Redesigning a nanobody against a DUF86 protein

A binding site made mostly of helices poses an awkward chemical problem. The one considered here, on a DUF86 domain-containing protein from Microbacteriaceae, mixes leucines and a phenylalanine with acidic, basic and neutral polar side chains. A binder has to cover the greasy patches while compensating any polar group it strips of water.

The target sequence, possibly one domain of a larger protein, was: MISSPDRAERWLADLDAALTASAELVSRGREAFDGDPALPLAFEALANRVGDLSKRLVAYDGQRFHEVEFSLAAKNRDFVVHHYDRLDRETLWQTVTRSFPLLHSLVQRHRVAP

The starting binder, a nanobody of 121 residues, was: QVQLVESGGGLVQAGGSLRLSCAASGRISGIYLMGWFRQAPGKEREFVAVVMRSNGMTDYAHSVKGRFTISRDNAKNTVYLQMNSLKPEDTAVYYCAVSSVWSFRDSSTYWGQGTQVTVSS

All structures and binding effects here came from calculation, and none from experiment. Residues are numbered sequentially along each chain, without an antibody numbering scheme. Each design was made by editing the current lead and was compared with it. The starting nanobody held that role at first, although it could not be placed reliably on the target.

The first design carried Ser103→Asp in CDR3, the binder's third variable loop, where the serine had no assignable partners. Predicted affinity was lower. The variant's position was also uncertain, so no contact explained the cost of the added negative charge.

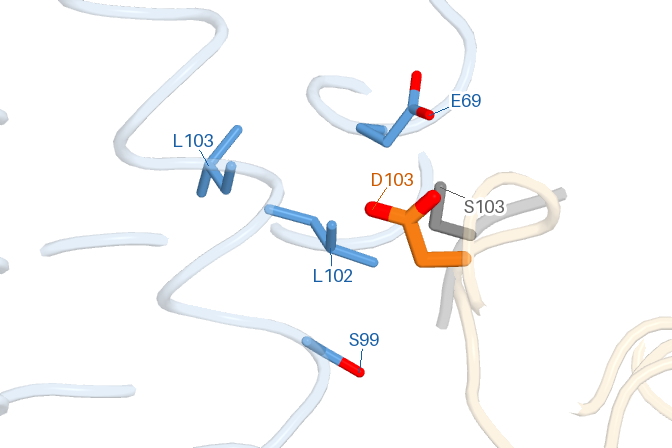
Ser103→Asp with target Glu69, Ser99, Leu102 and Leu103; in the close-ups the old side chain is gray, the new one orange and target residues blue. Dashes in these pictures mark polar contacts in a single prediction; the text counts only contacts that most of the models share.

Arg105→Phe exchanged a flexible CDR3 cation, its contacts likewise unknown, for an aromatic ring. The calculation disfavored it. No dependable binding arrangement emerged, leaving open whether the lost charge or the new shape mattered.

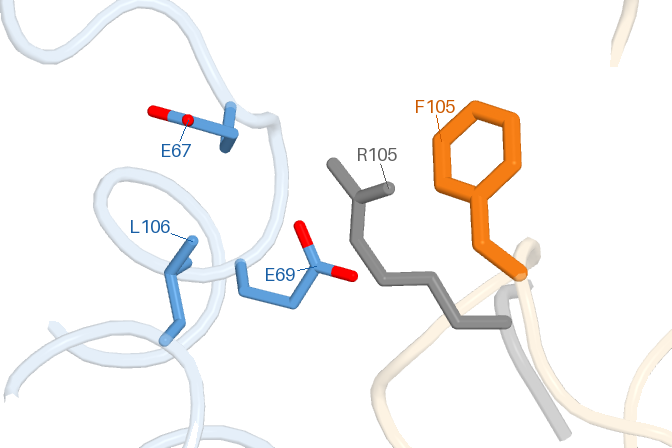
Arg105→Phe with target Glu67, Glu69 and Leu106.

In CDR2, Asp59→Thr replaced an acid whose partners were not yet defined. Predicted affinity was about the same, and the lead was kept. The threonine did rest against target Ser71 and Lys75 in the model, so acquiring identifiable contacts was not enough to make a better design.

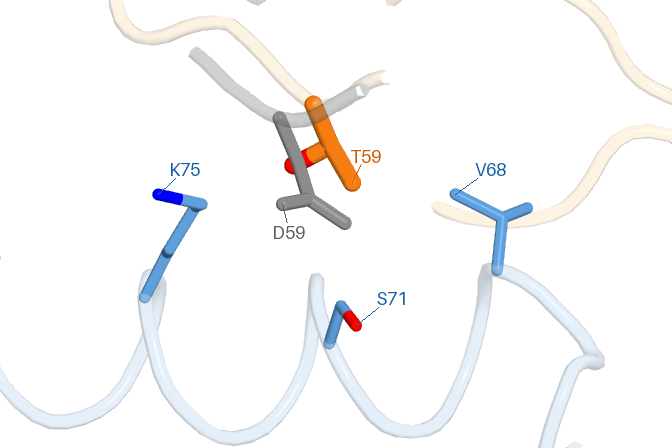
Asp59→Thr with target Val68, Ser71 and Lys75.

Phe104→Asn put a small amide in place of a CDR3 ring with no established contacts. The predicted effect was negative. The ring may have supported the loop or supplied hydrophobic surface, but the variant was placed too uncertainly to tell.

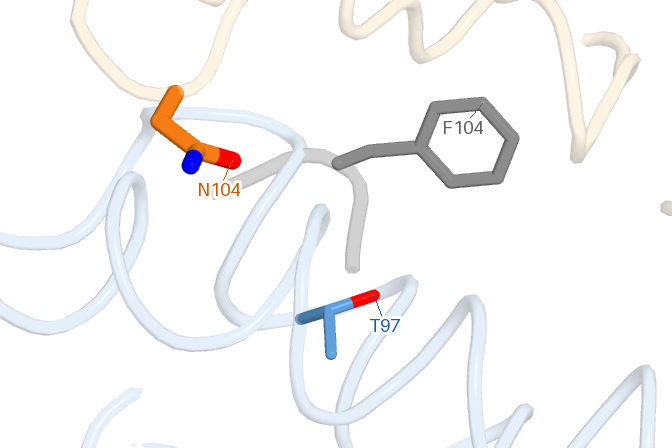
Phe104→Asn with target Thr97, the old binder laid onto the new pose.

Asp59→Asn and Ser103→Asn were tried together, with neither original residue reliably located on the target. This design was a poorer predicted binder. It too lacked a trustworthy pose, and the loss could not be assigned to either edit.

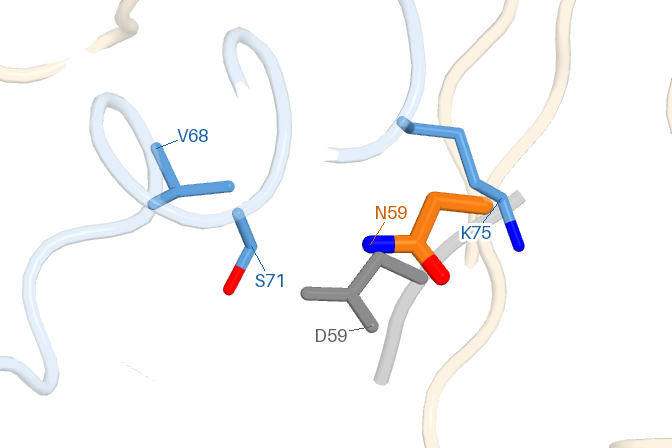
Asp59→Asn with target Val68, Ser71 and Lys75.

In CDR1, Tyr32→Lys swapped an aromatic residue with no known partner for a long, positively charged one. Predicted affinity was far higher, and this design became the current lead. The nanobody now settled on the target, with Lys32 hydrogen-bonded to target Gln94. A slender chain ending in an amine may reach that amide more easily than a rigid ring can, though one hydrogen bond seems too little to explain the whole gain.

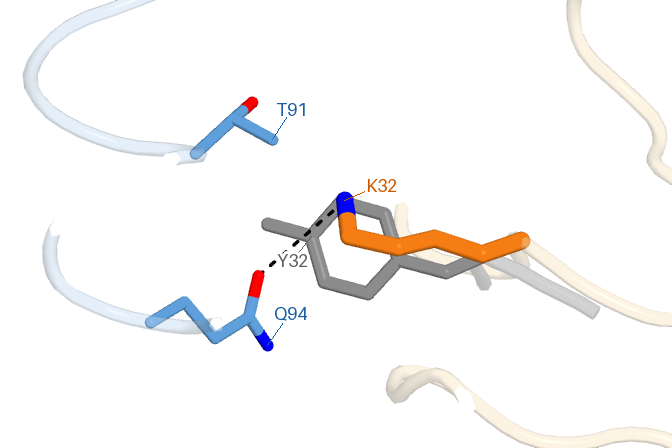
Tyr32→Lys with target Thr91 and Gln94.

The next design combined Met34→Leu in CDR1 with Trp102→Phe in CDR3. Met34 made no consistent target contact. Trp102 lay against target Asn76, Thr95 and Ser99, hydrogen-bonding to Thr95 and, through backbone, to Ser99. The calculation was essentially indifferent to the pair, and neither edit was kept. Leu34 also found no steady partner. Phe102 retained Asn76 and the backbone bond and touched target Thr91, but lost Thr95, as might be expected of a ring without tryptophan's NH.

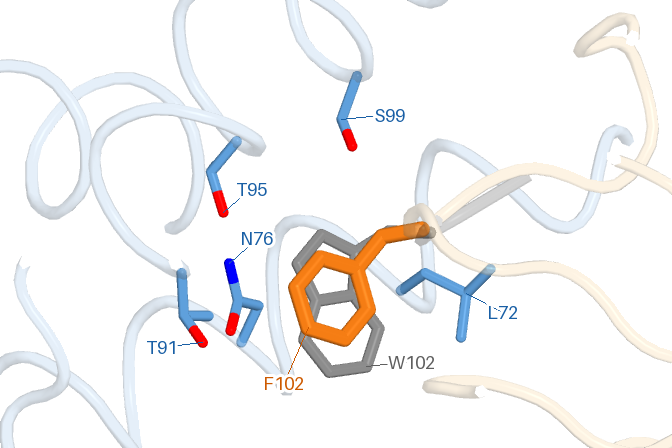
Trp102→Phe with target Leu72, Asn76, Thr91, Thr95 and Ser99.

Asp106→Phe altered a CDR3 residue that formed a salt bridge with target Arg98 and leaned on target Leu102. It was strongly disfavored by the calculation, and the binder lost its defined placement. Phenylalanine might seem a good neighbor for leucine, but it cannot replace a carboxylate's pairing with arginine. The lost charge, perhaps along with the extra bulk, was the likely cause.

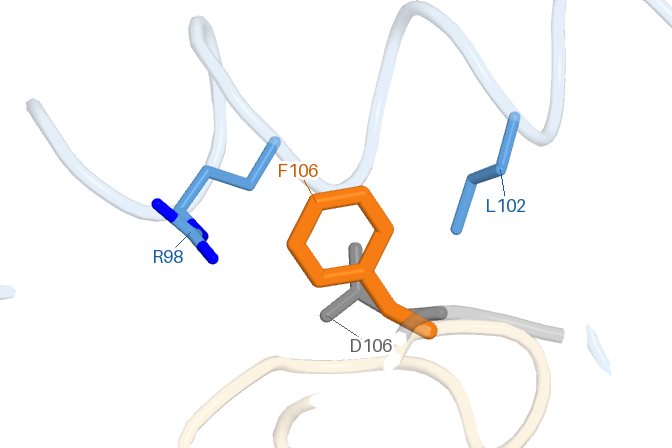
Asp106→Phe with target Arg98 and Leu102.

Met52→Leu changed a CDR2 side chain that touched target Leu72 and Asn76. The predicted effect was neutral, so the methionine stayed. Leucine kept the Asn76 contact and gave up Leu72, suggesting some freedom in the shape of the hydrophobic residue here.

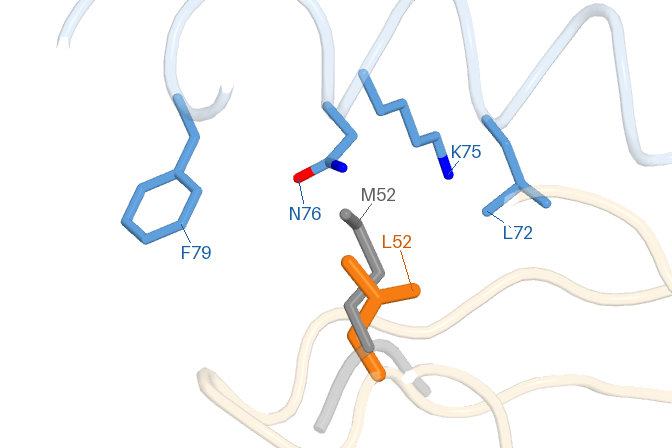
Met52→Leu with target Leu72, Lys75, Asn76 and Phe79.

Lys32→Gln replaced the binder's hydrogen-bond partner for target Gln94 with a shorter, neutral side chain. This design was a much poorer predicted binder, with no reliable pose. Glutamine and the original tyrosine can both donate hydrogen bonds, so that ability alone was evidently insufficient. Lysine's charge or flexible reach probably mattered, although its contacts revealed no acidic partner.

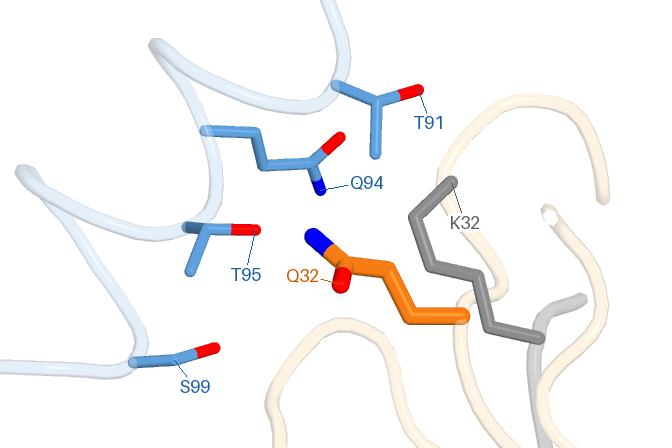
Lys32→Gln with target Thr91, Gln94, Thr95 and Ser99.

Ser100→His was then paired with Asp106→Phe, both in CDR3. Ser100 only grazed target Gln94, while Asp106 engaged target Arg98 and Leu102. Predicted affinity fell steeply, and the binder's placement again became uncertain. Since Asp106→Phe had caused a large loss alone, little could be learned about the histidine.

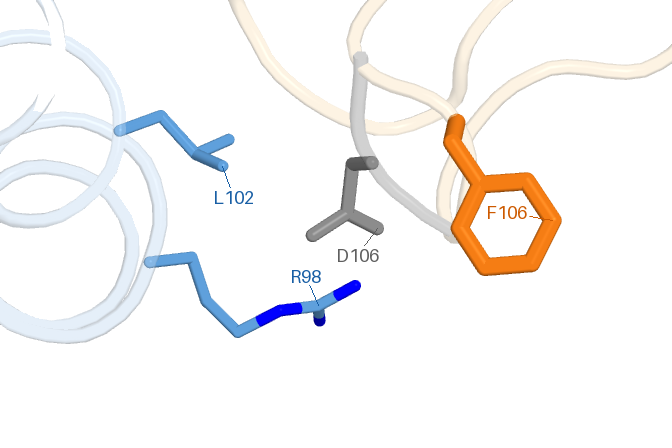
Asp106→Phe with target Arg98 and Leu102, the variant laid onto the earlier design's pose.

Ser54→Arg lengthened a CDR2 residue that just brushed target Phe79. The edit was expected to help, and it joined Lys32 in the current lead. Arg54 formed a salt bridge with target Asp78. The gain plausibly came from extending a positive charge to an acid that serine was too short to reach.

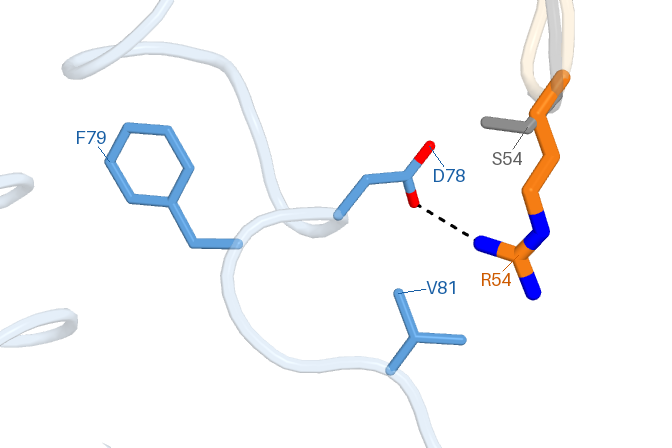
Ser54→Arg with target Asp78, Phe79 and Val81.

Another design joined Leu33→Ile in CDR1 to Arg105→Glu in CDR3. Leu33 rested on target Leu72. Arg105 lay along target Glu69 and Leu106, forming a salt bridge with Glu69 while sitting near the like charge of target Arg109. The predicted effect was negative, and both edits were dropped. Ile33 still touched Leu72, but Glu105 lost the arginine's contacts and brought a negative charge close to Glu69. New contacts from binder Val50, Thr58 and Asp59 to target Leu72, Lys75 and Ser71, respectively, did not compensate. The charge reversal was the likelier culprit, consistent with the earlier loss from Arg105→Phe, though it was not tested alone.

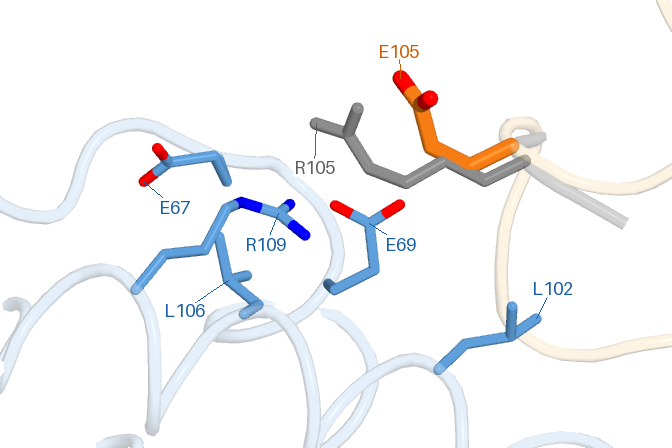
Arg105→Glu with target Glu67, Glu69, Leu102, Leu106 and Arg109.

Trp102→Phe was next made by itself. In this lead the tryptophan touched target Asn76, Asp78, Phe79, Thr95 and Ser99, with the same hydrogen bonds as before. Predicted affinity was lower. Phe102 kept the backbone bond to Ser99 and lay against target Asn76 and Thr91, but lost the other packing and the Thr95 bond. Binder Lys32, Val50 and Met52 picked up contacts without making up the difference. The indole's breadth and NH both probably contributed, although the earlier neutral result alongside Met34→Leu suggested that their value depended on the rest of the binder.

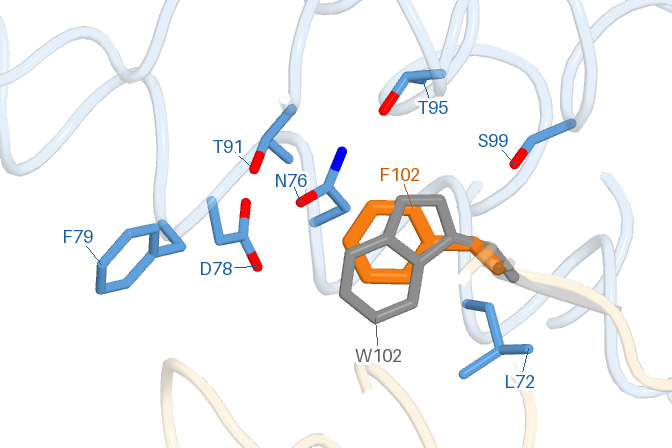
Trp102→Phe with target Leu72, Asn76, Asp78, Phe79, Thr91, Thr95 and Ser99.

Met57→Ile in CDR2 and Val101→Ile in CDR3 came together. Met57 lay against target Lys75, and Val101 against target Arg98. The calculation favored this design, which became the current lead with both edits added to Lys32 and Arg54. Each isoleucine kept its predecessor's partner. Elsewhere, binder Thr58 gained a backbone hydrogen bond to Lys75, binder Arg105 reached target Leu102, and binder Ser108 hydrogen-bonded to Arg98. Lysine and arginine have hydrocarbon stems, and a snugger fit against them may have seated the loops better. Neither edit could be credited separately.

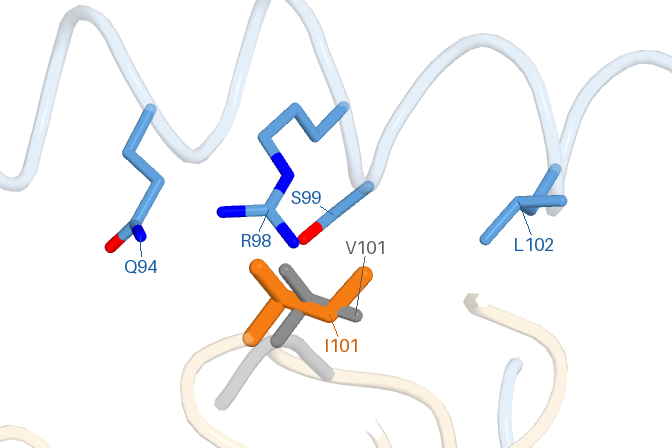
Val101→Ile with target Gln94, Arg98, Ser99 and Leu102.

Asn55→Met changed a CDR2 residue that sat against target Phe79. Predicted affinity hardly moved, and the lead stood. Methionine touched the same ring, so extra hydrophobicity apparently offered no advantage at this spot.

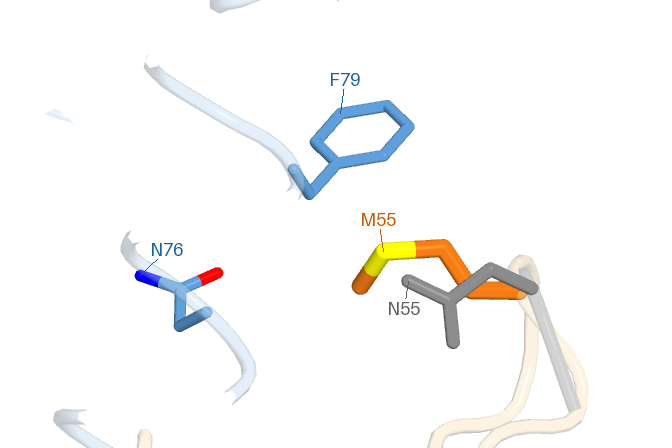
Asn55→Met with target Asn76 and Phe79.

Trp102→Phe was also combined with Ser108→Asp in CDR3. Trp102 had its packing on target Asn76, Thr95 and Ser99 and its bonds to the latter two, while Ser108 hydrogen-bonded to target Arg98. The pair was expected to hurt and was not kept. Asp108 formed a salt bridge with Arg98. Phe102 touched target Asn76, Asp78 and Phe79 and kept the backbone bond to Ser99, but again lost Thr95. The ring change could account for the decline, so the aspartate's own effect remained unknown.

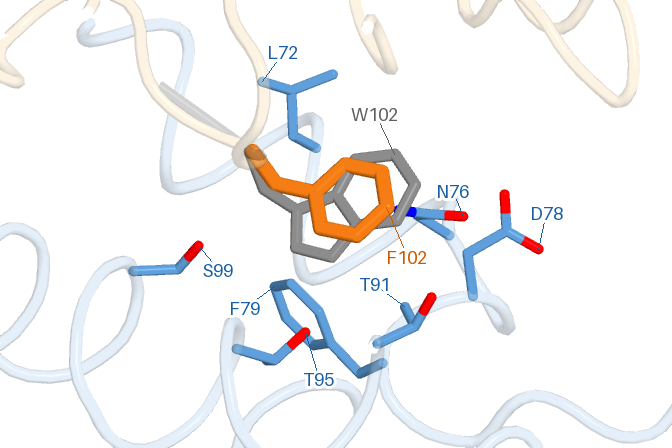
Trp102→Phe with target Leu72, Asn76, Asp78, Phe79, Thr91, Thr95 and Ser99.

Ile101→Gln put a polar side chain where the binder's isoleucine pressed on target Arg98. The predicted effect was strongly negative. Gln101 still touched Arg98 and even added a hydrogen bond to target Ser99, but binder Arg105 lost target Leu102 and binder Ser108 lost its bond to Arg98. A branched hydrophobic residue, whether valine or isoleucine, probably held this part of CDR3 in a way the flexible amide could not.

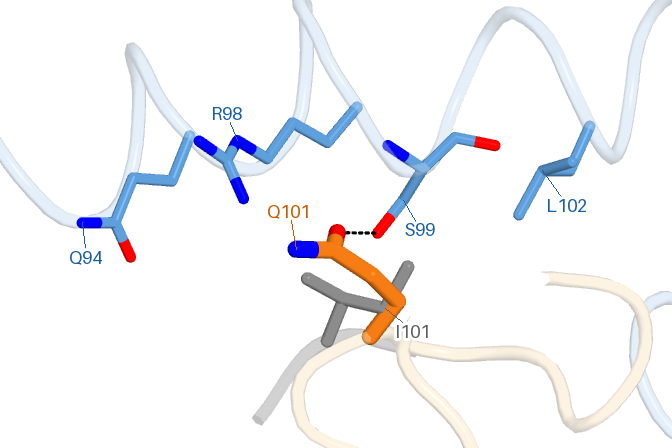
Ile101→Gln with target Gln94, Arg98, Ser99 and Leu102.

The best design overall carried Tyr32→Lys, Ser54→Arg, Met57→Ile and Val101→Ile. It was a far better predicted binder than the start, although its modeled interface was only moderately confident.

Its sequence was: QVQLVESGGGLVQAGGSLRLSCAASGRISGIKLMGWFRQAPGKEREFVAVVMRRNGITDYAHSVKGRFTISRDNAKNTVYLQMNSLKPEDTAVYYCAVSSIWSFRDSSTYWGQGTQVTVSS

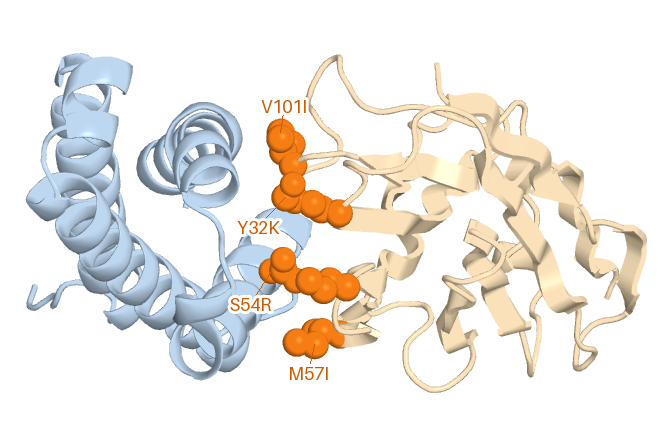
The whole final complex, with the target pale blue, the binder pale orange and side chains that differ from the start as orange spheres.

For this target, the predictions favor lysine at binder position 32, beside target Thr91 and Gln94, and a CDR3 that carries much of the interface. That loop does best with a branched hydrophobic residue at 101 against target Arg98, tryptophan at 102 to cover and hydrogen-bond to target Thr95, arginine at 105 for target Glu69, and aspartate at 106 for Arg98.

In CDR2, they favor arginine at 54, although its salt bridge to target Asp78 did not persist in the final model. Isoleucine at 57 suits target Lys75, with the caveat that it was tested only alongside Ile101. Binder Thr58 and Asp59 also engage Lys75, while Leu33 and Met52 cover target Leu72. Positions 52 and 55 appear to tolerate some variation.

The calculations argue against tyrosine or glutamine at 32, glutamine at 101 and phenylalanine at 106, and less strongly against shrinking Trp102 or removing the positive charge at 105. They also warn, tentatively given the uncertain poses, against aspartate at 103 and asparagine at 104. A new hydrogen bond or salt bridge is not expected to pay if it comes at the cost of the packing and pairings already in place.